Substitutions in an antibody Fv against a rubredoxin-like domain

The target is a rubredoxin-like domain-containing protein from the bacterial candidate phyla. The site combines a lysine-bearing strand, neighbouring loops and a proline-rich stretch near the C-terminus.

Target sequence: MIKYECKGCGTLIYLEEEGEPSCPVCRMTMTELGECKKPAKIKKFICPECEHVFYMETGDYPYKCPFCDYTFPPTPKLQQEEKL

Starting Fv: VH: EVKLHQSGAELVNPGASVKISCKAPGYTYGGDIIEWVKQRPGHGLEWIGEIDLDDGDTNYNEKFKDKATFTADTSSNTAYMQLSSLTSDDSAVYYCAKRRFHYWGQGTTVTVSS VL: DIELTQSPSSMYASLGERVTITCKASQDVKFRLNWFQQKPGKSPKTLIYHAKHLADGVPSRFSGSGSGQDYSLIISSLEFEDMGIYYCLQSGSYPLTFGGGTKLELK

Structure prediction before any mutation:
């Protein structure tokens, strides 16, 4: 995996392939830290709009997609919305 | 607004055990962590530990590792905390929270009779 | 364990006043500093996460700043509904730890 860091808020993301992600928390351009082995404590996210895959530290949550303008829902109230 | 729902207040004898439930409405992008917190008057907030609802992985505050046990039922999005060998020091309000405390349960009051 | 020292432990402030609450960590928490408000008989409510990001539904008069070991919560213009106890929490290192709290009362 390829590790990225936001120098503005310290958020980490991991990608399977090299890219140019924006921070999913603060929107600043992220700095590539290089290749790494898959960390033990990460969670997978898939943007429903652009379908890009990214990983964050367990316990972190994205506000925005690193690759598009999609906003991730801030609350788990979406069971009502999932029944469309 | 959707909130985490915890089981009701408990009045228990010293030496007993209690099991607190925390139901989280399902919405996940890859899984969720349930945090457990203790609050006593004069002691503020204390992190007890956490459980990952995806794989059941746990992380305990060393202070509570012999007091608290976390389990989960992932099919119902419900986490459990069992408190064992209860003493008066265990009388507190216990909270669950998710997504690094973005969402909280209403709290469960445990009273250990003296 | 990372110790969080909140200052002040309690304070009085007037409506419309700018209020600043500080949280000092014993080690660098790398922006993993969160702020909560708790009103009597209620659960804590998240105000700020990752040091400076406003949680959903929180009024814009709340803001956070800081880095490393030194963080602040700021209320730009105090409202009556802002009375309560404020806590910081670090999530940069296990075990997670809370500050001792700051009680904010209306003058």
């Amino acid at each position: 995996m390829i590790k990225y860091e936001c120098k503005g808020c310290g958020t980490l993301i991991y990608l399977e392939e090299e890219g140019e992600p924006s921070c999913p928390v603060c929107r600043m351009t992220m700095t590539e830290l290089g290749e790494c082995k898959k960390p033990a404590k990460i969670k997978k996210f898939i943007c429903p709009e652009c379908e890009h895959v990214f990983y964050m530290e367990t316990g972190d949550y994205p506000y925005k997609c690193p690759f598009c303008d999609y906003t991730f829902p801030p609350t788990p109230k979406l069971q009502q919305e999932e029944k469309l | 607004e959707v909130k985490l729902h915890q089981s009701g207040a408990e009045l228990v004898n010293p030496g007993a055990s209690v099991k607190i439930s925390c139901k989280a409405p399902g919405y996940t992008y890859g899984g969720d962590i349930i945090e457990w917190v203790k609050q006593r008057p004069g002691h503020g907030l204390e992190w007890i530990g956490e459980i990952d609802l995806d794989d059941g992985d746990t992380n305990y505050n060393e202070k509570f590792k012999d007091k608290a046990t976390f389990t989960a039922d992932t099919s119902s999005n419900t986490a459990y905390m069992q408190l064992s060998s209860l003493t008066s020091d265990d009388s507190a309000v216990y909270y669950c929270a998710k997504r690094r405390f973005h969402y909280w349960g209403q709290g469960t009051t445990v009273t250990v009779s003296s | 364990d990372i110790e969080l020292t909140q200052s002040p432990s309690s304070m009085y402030a007037s409506l419309g006043e700018r209020v600043t609450i500080t949280c000092k960590a014993s080690q660098d928490v790398k922006f993993r500093l969160n702020w909560f408000q708790q009103k009597p008989g209620k659960s804590p409510k998240t105000l700020i996460y990752h040091a400076k990001h406003l949680a959903d539904g929180v009024p814009s008069r709340f803001s956070g700043s800081g880095s490393g070991q030194d963080y602040s919560l700021i209320i730009s213009s105090l409202e009556f509904e802002d009375m309560g106890i404020y806590y910081c929490l670090q999530s940069g290192s296990y075990p997670l730890t809370f500050g001792g709290g700051t009680k904010l009362e209306l003058k």

All structures and outcomes here come from computation, and none from experiment. H: and L: mark the antibody's heavy and light chains, each numbered sequentially, and unprefixed residues belong to the target. Each mutant is built on and compared with the incumbent, the best design so far.

Should H:Gly31Asn be made, predicted recognition of the target continues essentially unaltered. This CDR-H1 glycine has no steady contact, and asparagine only grazes Phe45, Gly59 and Asp60. The pose shifts, trading some contacts for others, and the starting design remains the incumbent.

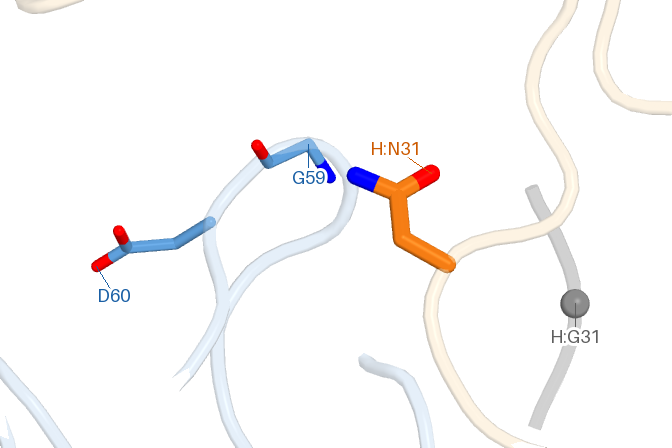
H:Gly31Asn near Gly59 and Asp60, with the old side chain gray, the new one orange and target residues blue. The close-ups each come from a single predicted structure, whose polar contacts are dashed; some don't hold up in repeat predictions, and the text doesn't count them.

H:Ile33Thr is worth a look, because it severely impairs predicted binding. The CDR-H1 isoleucine rests against Thr58, and with the smaller, polar threonine the complex cannot be modelled with confidence. The starting pose may depend on that nonpolar contact, so isoleucine stays.

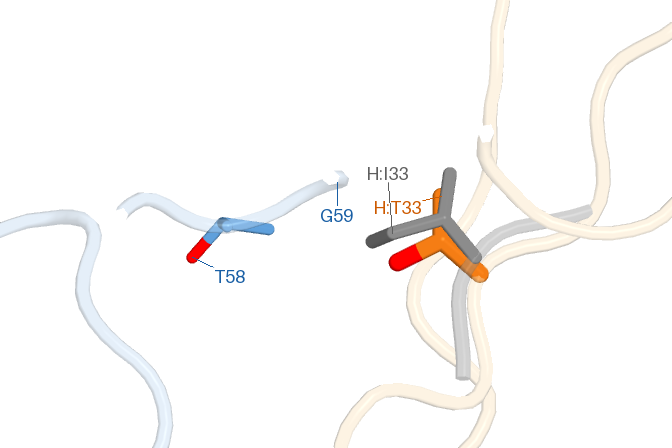
H:Ile33Thr, laid onto the earlier design's pose, beside Thr58 and Gly59.

As a result of L:Arg32Lys, predicted affinity holds. The CDR-L1 arginine hydrogen-bonds to the Cys9 backbone and pairs with Asp60. Lysine loses the former but forms salt bridges with Glu57 and Asp60, suggesting that either cation suits this acidic patch. The incumbent keeps arginine.

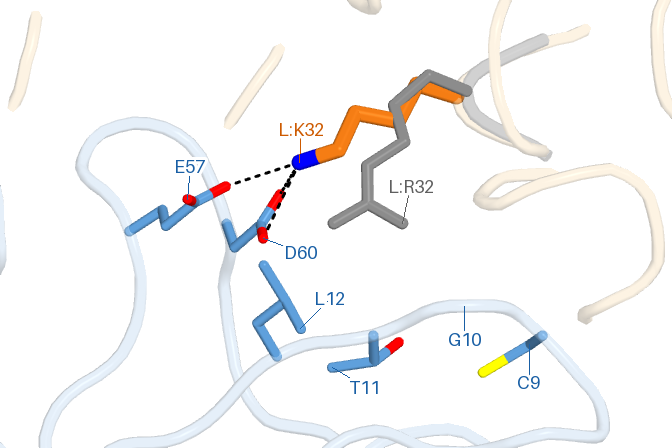
L:Arg32Lys with Cys9, Glu57 and Asp60.

With L:His53Arg, recognition is predicted to improve. This CDR-L2 position moves from Val25 to Tyr63, whose ring offers a good surface for a long side chain. The pose shifts too, and L:His50 and H:Arg100 gain hydrogen bonds to the backbones of Tyr61 and Gly59, respectively, so the benefit may be partly indirect. This mutant becomes the incumbent.

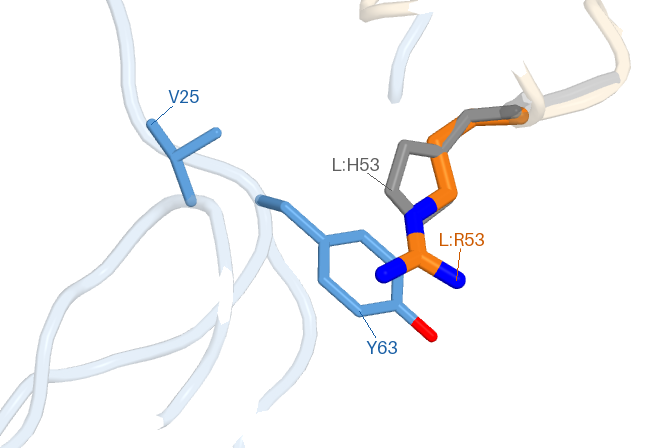
L:His53Arg with Val25 and Tyr63, the old binder laid onto the new pose.

H:Gly31Asn + H:Arg99Phe + L:Phe31Leu improves predicted binding. Previously without a steady contact, H:31 now lies against Phe45 and forms a main-chain hydrogen bond with Lys44. In CDR-H3, phenylalanine exchanges the arginine's Pro76 contact for Pro73, Pro74 and Gln79, and aromatic rings generally stack well on proline. In CDR-L1, leucine gives up the phenylalanine's Val25 contact and only brushes Cys9.

The pose moves again, and H:Tyr29 gains a main-chain bond with Ile46, while H:Ile33 leaves Thr58 and the H:Asp52–Lys41 and H:Asp54–Lys43 salt bridges break. No substitution can take sole credit, and the asparagine alone was neutral in the starting design. All three carry forward.

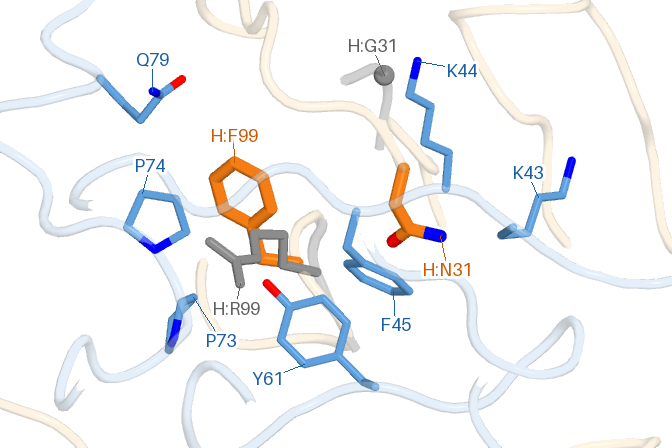
H:Arg99Phe and H:Gly31Asn with Lys44, Phe45, Pro73, Pro74 and Gln79, the old binder laid onto the new pose.

As a result of H:Arg100His, predicted affinity increases. The CDR-H3 arginine touches Gly59 and Tyr61 and hydrogen-bonds to the Gly59 backbone, whereas histidine keeps only Tyr61. The contacts do not explain the gain, though a compact ring may be easier to seat against tyrosine than a flexible cation. Histidine joins the incumbent.

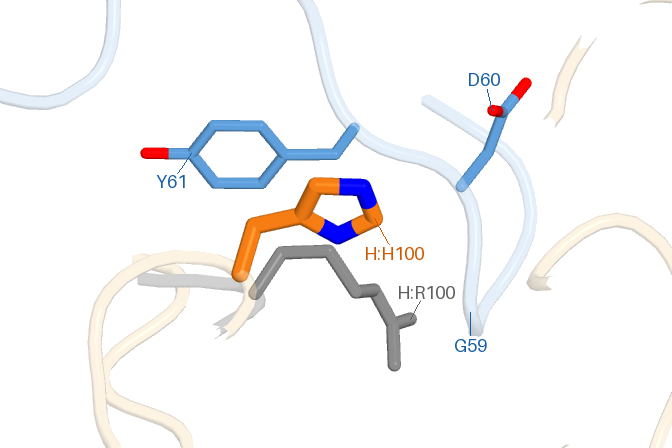
H:Arg100His with Gly59, Asp60 and Tyr61.

Should H:Tyr29Arg be made, modelled recognition stays about the same. Arginine reproduces what tyrosine does in CDR-H1, lying along Ile46 and Pro48 and preserving the main-chain bond with Ile46. The ring appears dispensable, but the incumbent is unchanged.

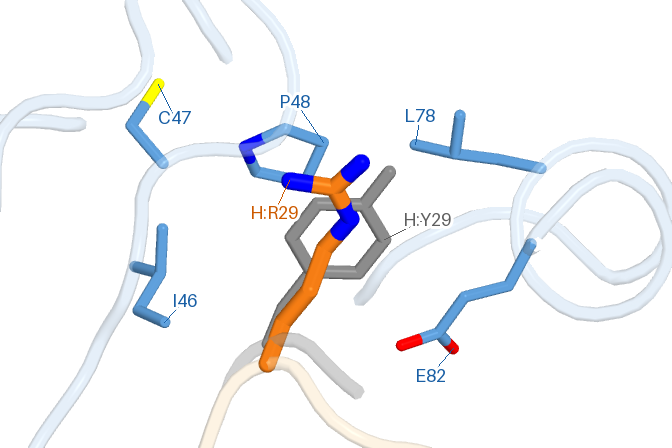
H:Tyr29Arg with Ile46 and Pro48.

H:Tyr29Lys, at the same position, doesn't appreciably move predicted binding. Lysine lets go of Pro48 but retains both the packing and the main-chain bond with Ile46. Backbone pairing thus seems to matter more than the Pro48 contact. Tyrosine stays.

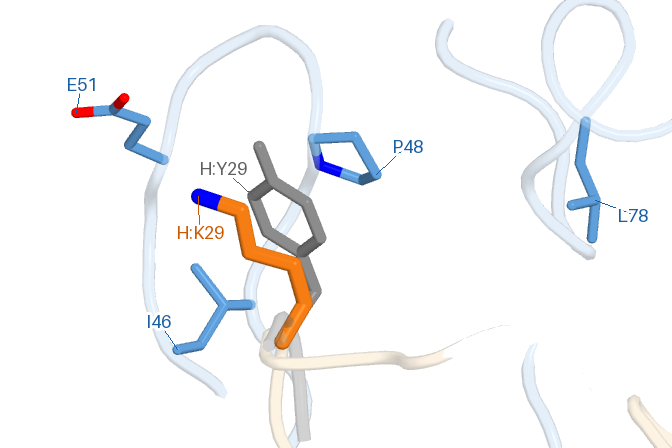
H:Tyr29Lys with Ile46, Pro48 and Glu51.

As a result of H:Phe99Tyr, computed affinity decreases. The ring slides from Pro73 and Pro74 to Thr75 and Pro76, while H:Tyr27 loses Pro74, H:Tyr103 loses Pro76 and the H:Tyr29 bond to Ile46 breaks. The added hydroxyl probably does not fit where phenylalanine sits, disturbing its neighbours. The incumbent stands.

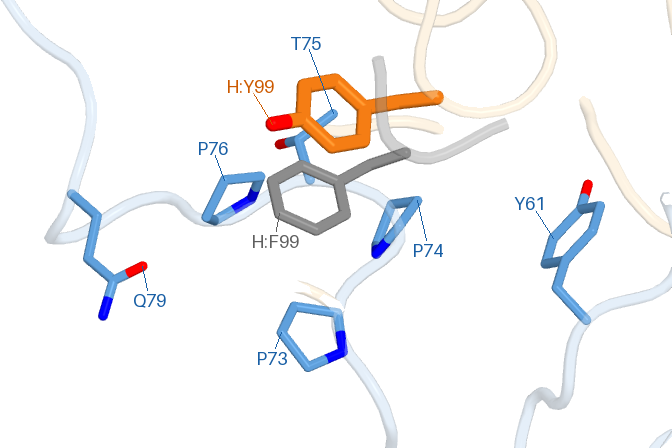
H:Phe99Tyr with Pro73, Pro74, Thr75 and Pro76.

If H:Tyr29Trp is made, recognition is expected to deteriorate. Tryptophan abandons Ile46 and Pro48 for glancing contacts with Phe45, Pro74 and Lys77, and L:Leu31 reaching Val25 does not compensate. Unlike tyrosine, arginine and lysine, it lacks the main-chain bond, perhaps because the broad indole displaces the loop. Tyrosine is retained.

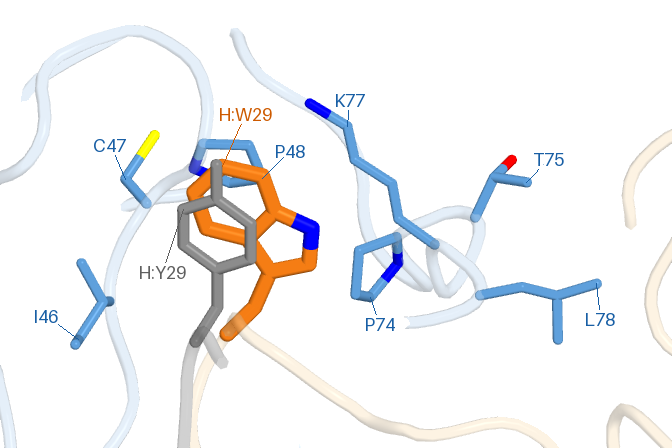
H:Tyr29Trp with Ile46, Pro48, Pro74 and Lys77.

L:Arg53Tyr deserves a look, because it improves predicted binding. In the current pose, both residues hydrogen-bond to the Val25 backbone and lean on Tyr63. Elsewhere H:Asp57 gains contact with Lys43, and L:His50 loses Pro62 and Tyr63. The contacts give no clear cause, but tyrosine may span the same partners more rigidly, without a charge to desolvate. This is the new incumbent.

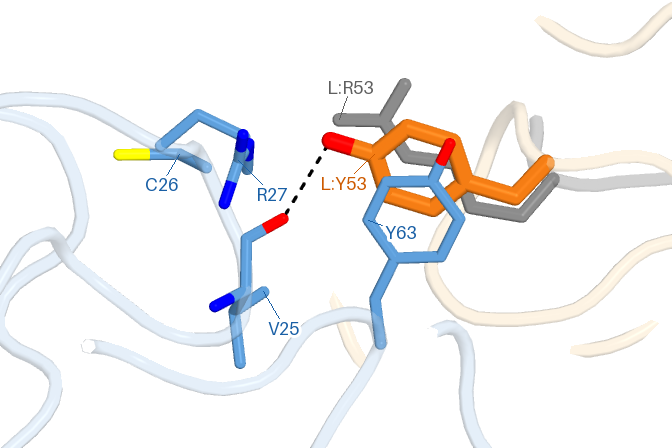
L:Arg53Tyr with Val25, Arg27 and Tyr63.

Following L:Tyr94Glu, predicted affinity falls. The CDR-L3 tyrosine covers Thr58 and Gly59 and hydrogen-bonds to the Gly59 backbone, while glutamate hardly reaches Gly59. H:Asn31 gains contacts with Lys43 and Lys44 as H:Asp57 loses packing against Lys43. Losing the ring's cover is a likely cost, as is placing an acid near Glu57 and Asp60. The substitution is dropped.

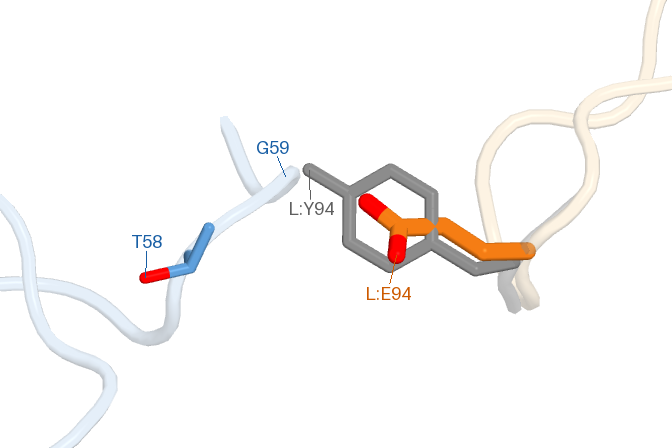
L:Tyr94Glu with Thr58 and Gly59.

Should H:Tyr103Leu be made, predicted recognition is much as before. The CDR-H3 tyrosine sits against Pro76, whereas leucine merely skims Gln79, and L:Tyr49 picks up Pro73. Either that offsets the loss or the original contact contributes little. The incumbent stays.

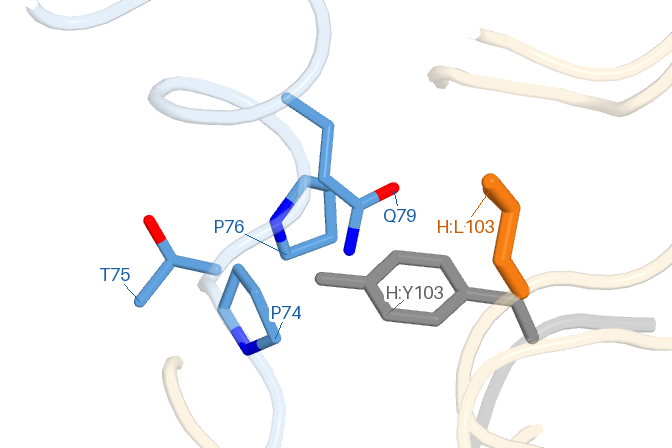
H:Tyr103Leu with Pro76 and Gln79.

H:Asp52Ser leaves modelled binding about where it is. The CDR-H2 aspartate forms a salt bridge with Lys43, which serine scarcely contacts. H:Asp55 and H:Asp57 also pair with this lysine in the incumbent, so they plausibly cover the loss. Aspartate is kept.

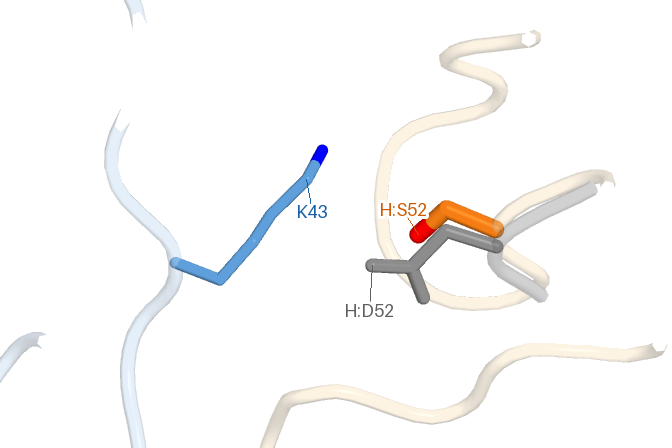
H:Asp52Ser with Lys43.

As a result of H:His102Gly, predicted affinity decreases. The CDR-H3 histidine lies against Pro73, and glycine makes only marginal contact with Pro74 and Thr75. L:Tyr49 and L:Ala55 take up Pro74 as H:Tyr27 loses it. Removing the ring probably leaves a gap and may loosen the loop, so histidine stays.

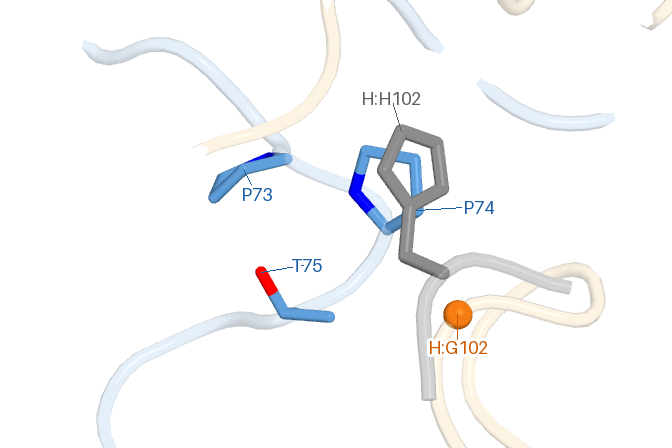
H:His102Gly with Pro73, Pro74 and Thr75.

With H:Tyr103Thr, recognition is predicted to continue largely unchanged. Threonine gives up Pro76 and finds no steady partner, while H:Asn31 gains contact with Lys43. Together with the leucine mutant, this suggests that the ring at H:103 adds little in this pose. The incumbent stands.

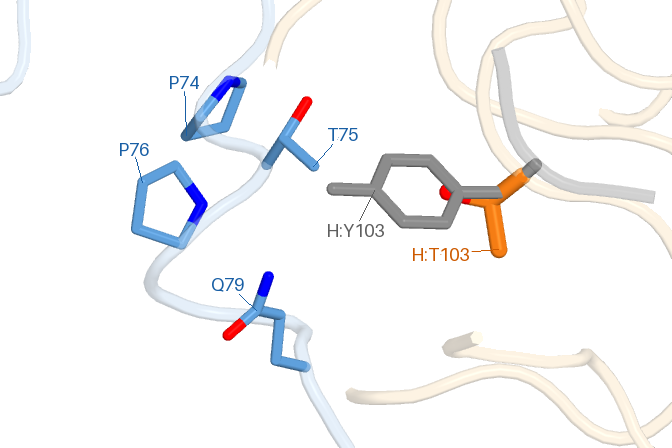
H:Tyr103Thr with Pro74, Pro76 and Gln79.

The best design overall therefore carries H:Gly31Asn + H:Arg99Phe + H:Arg100His + L:Phe31Leu + L:His53Tyr. Its predicted binding is far better than that of the start, and its interface is modelled with confidence.

Final Fv: VH: EVKLHQSGAELVNPGASVKISCKAPGYTYGNDIIEWVKQRPGHGLEWIGEIDLDDGDTNYNEKFKDKATFTADTSSNTAYMQLSSLTSDDSAVYYCAKFHFHYWGQGTTVTVSS VL: DIELTQSPSSMYASLGERVTITCKASQDVKLRLNWFQQKPGKSPKTLIYHAKYLADGVPSRFSGSGSGQDYSLIISSLEFEDMGIYYCLQSGSYPLTFGGGTKLELK

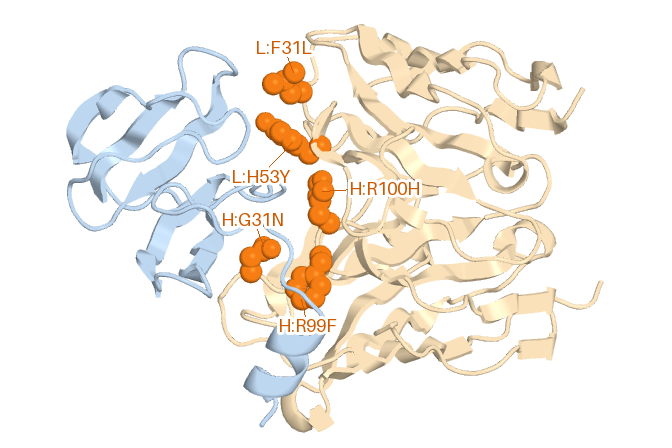
The final complex, with the target pale blue, the binder pale orange and side chains that differ from the start as orange spheres.

For this target, the predictions favor rings against its prolines and tyrosines. Pro73 and Pro74 are served by phenylalanine at H:99, with histidine at H:102 alongside. Tyr61 prefers histidine to arginine at H:100, and tyrosine is the best residue tried at L:53, between Val25 and Tyr63. Tyrosine at L:94 covers Thr58 and Gly59.

They also favor CDR-H1 pairing with the target's strand, H:Asn31 at Lys44 and H:29 at Ile46, where tyrosine, arginine or lysine will do. Complementary charges appear more forgiving: either arginine or lysine at L:32 meets Asp60 in the starting design, and the acids around Lys43 can spare H:Asp52. H:103 tolerates smaller side chains.

The changes the predictions argue against are a hydroxyl on the H:99 ring, tryptophan at H:29, glycine at H:102, glutamate at L:94 and, at least in the starting pose, threonine at H:33.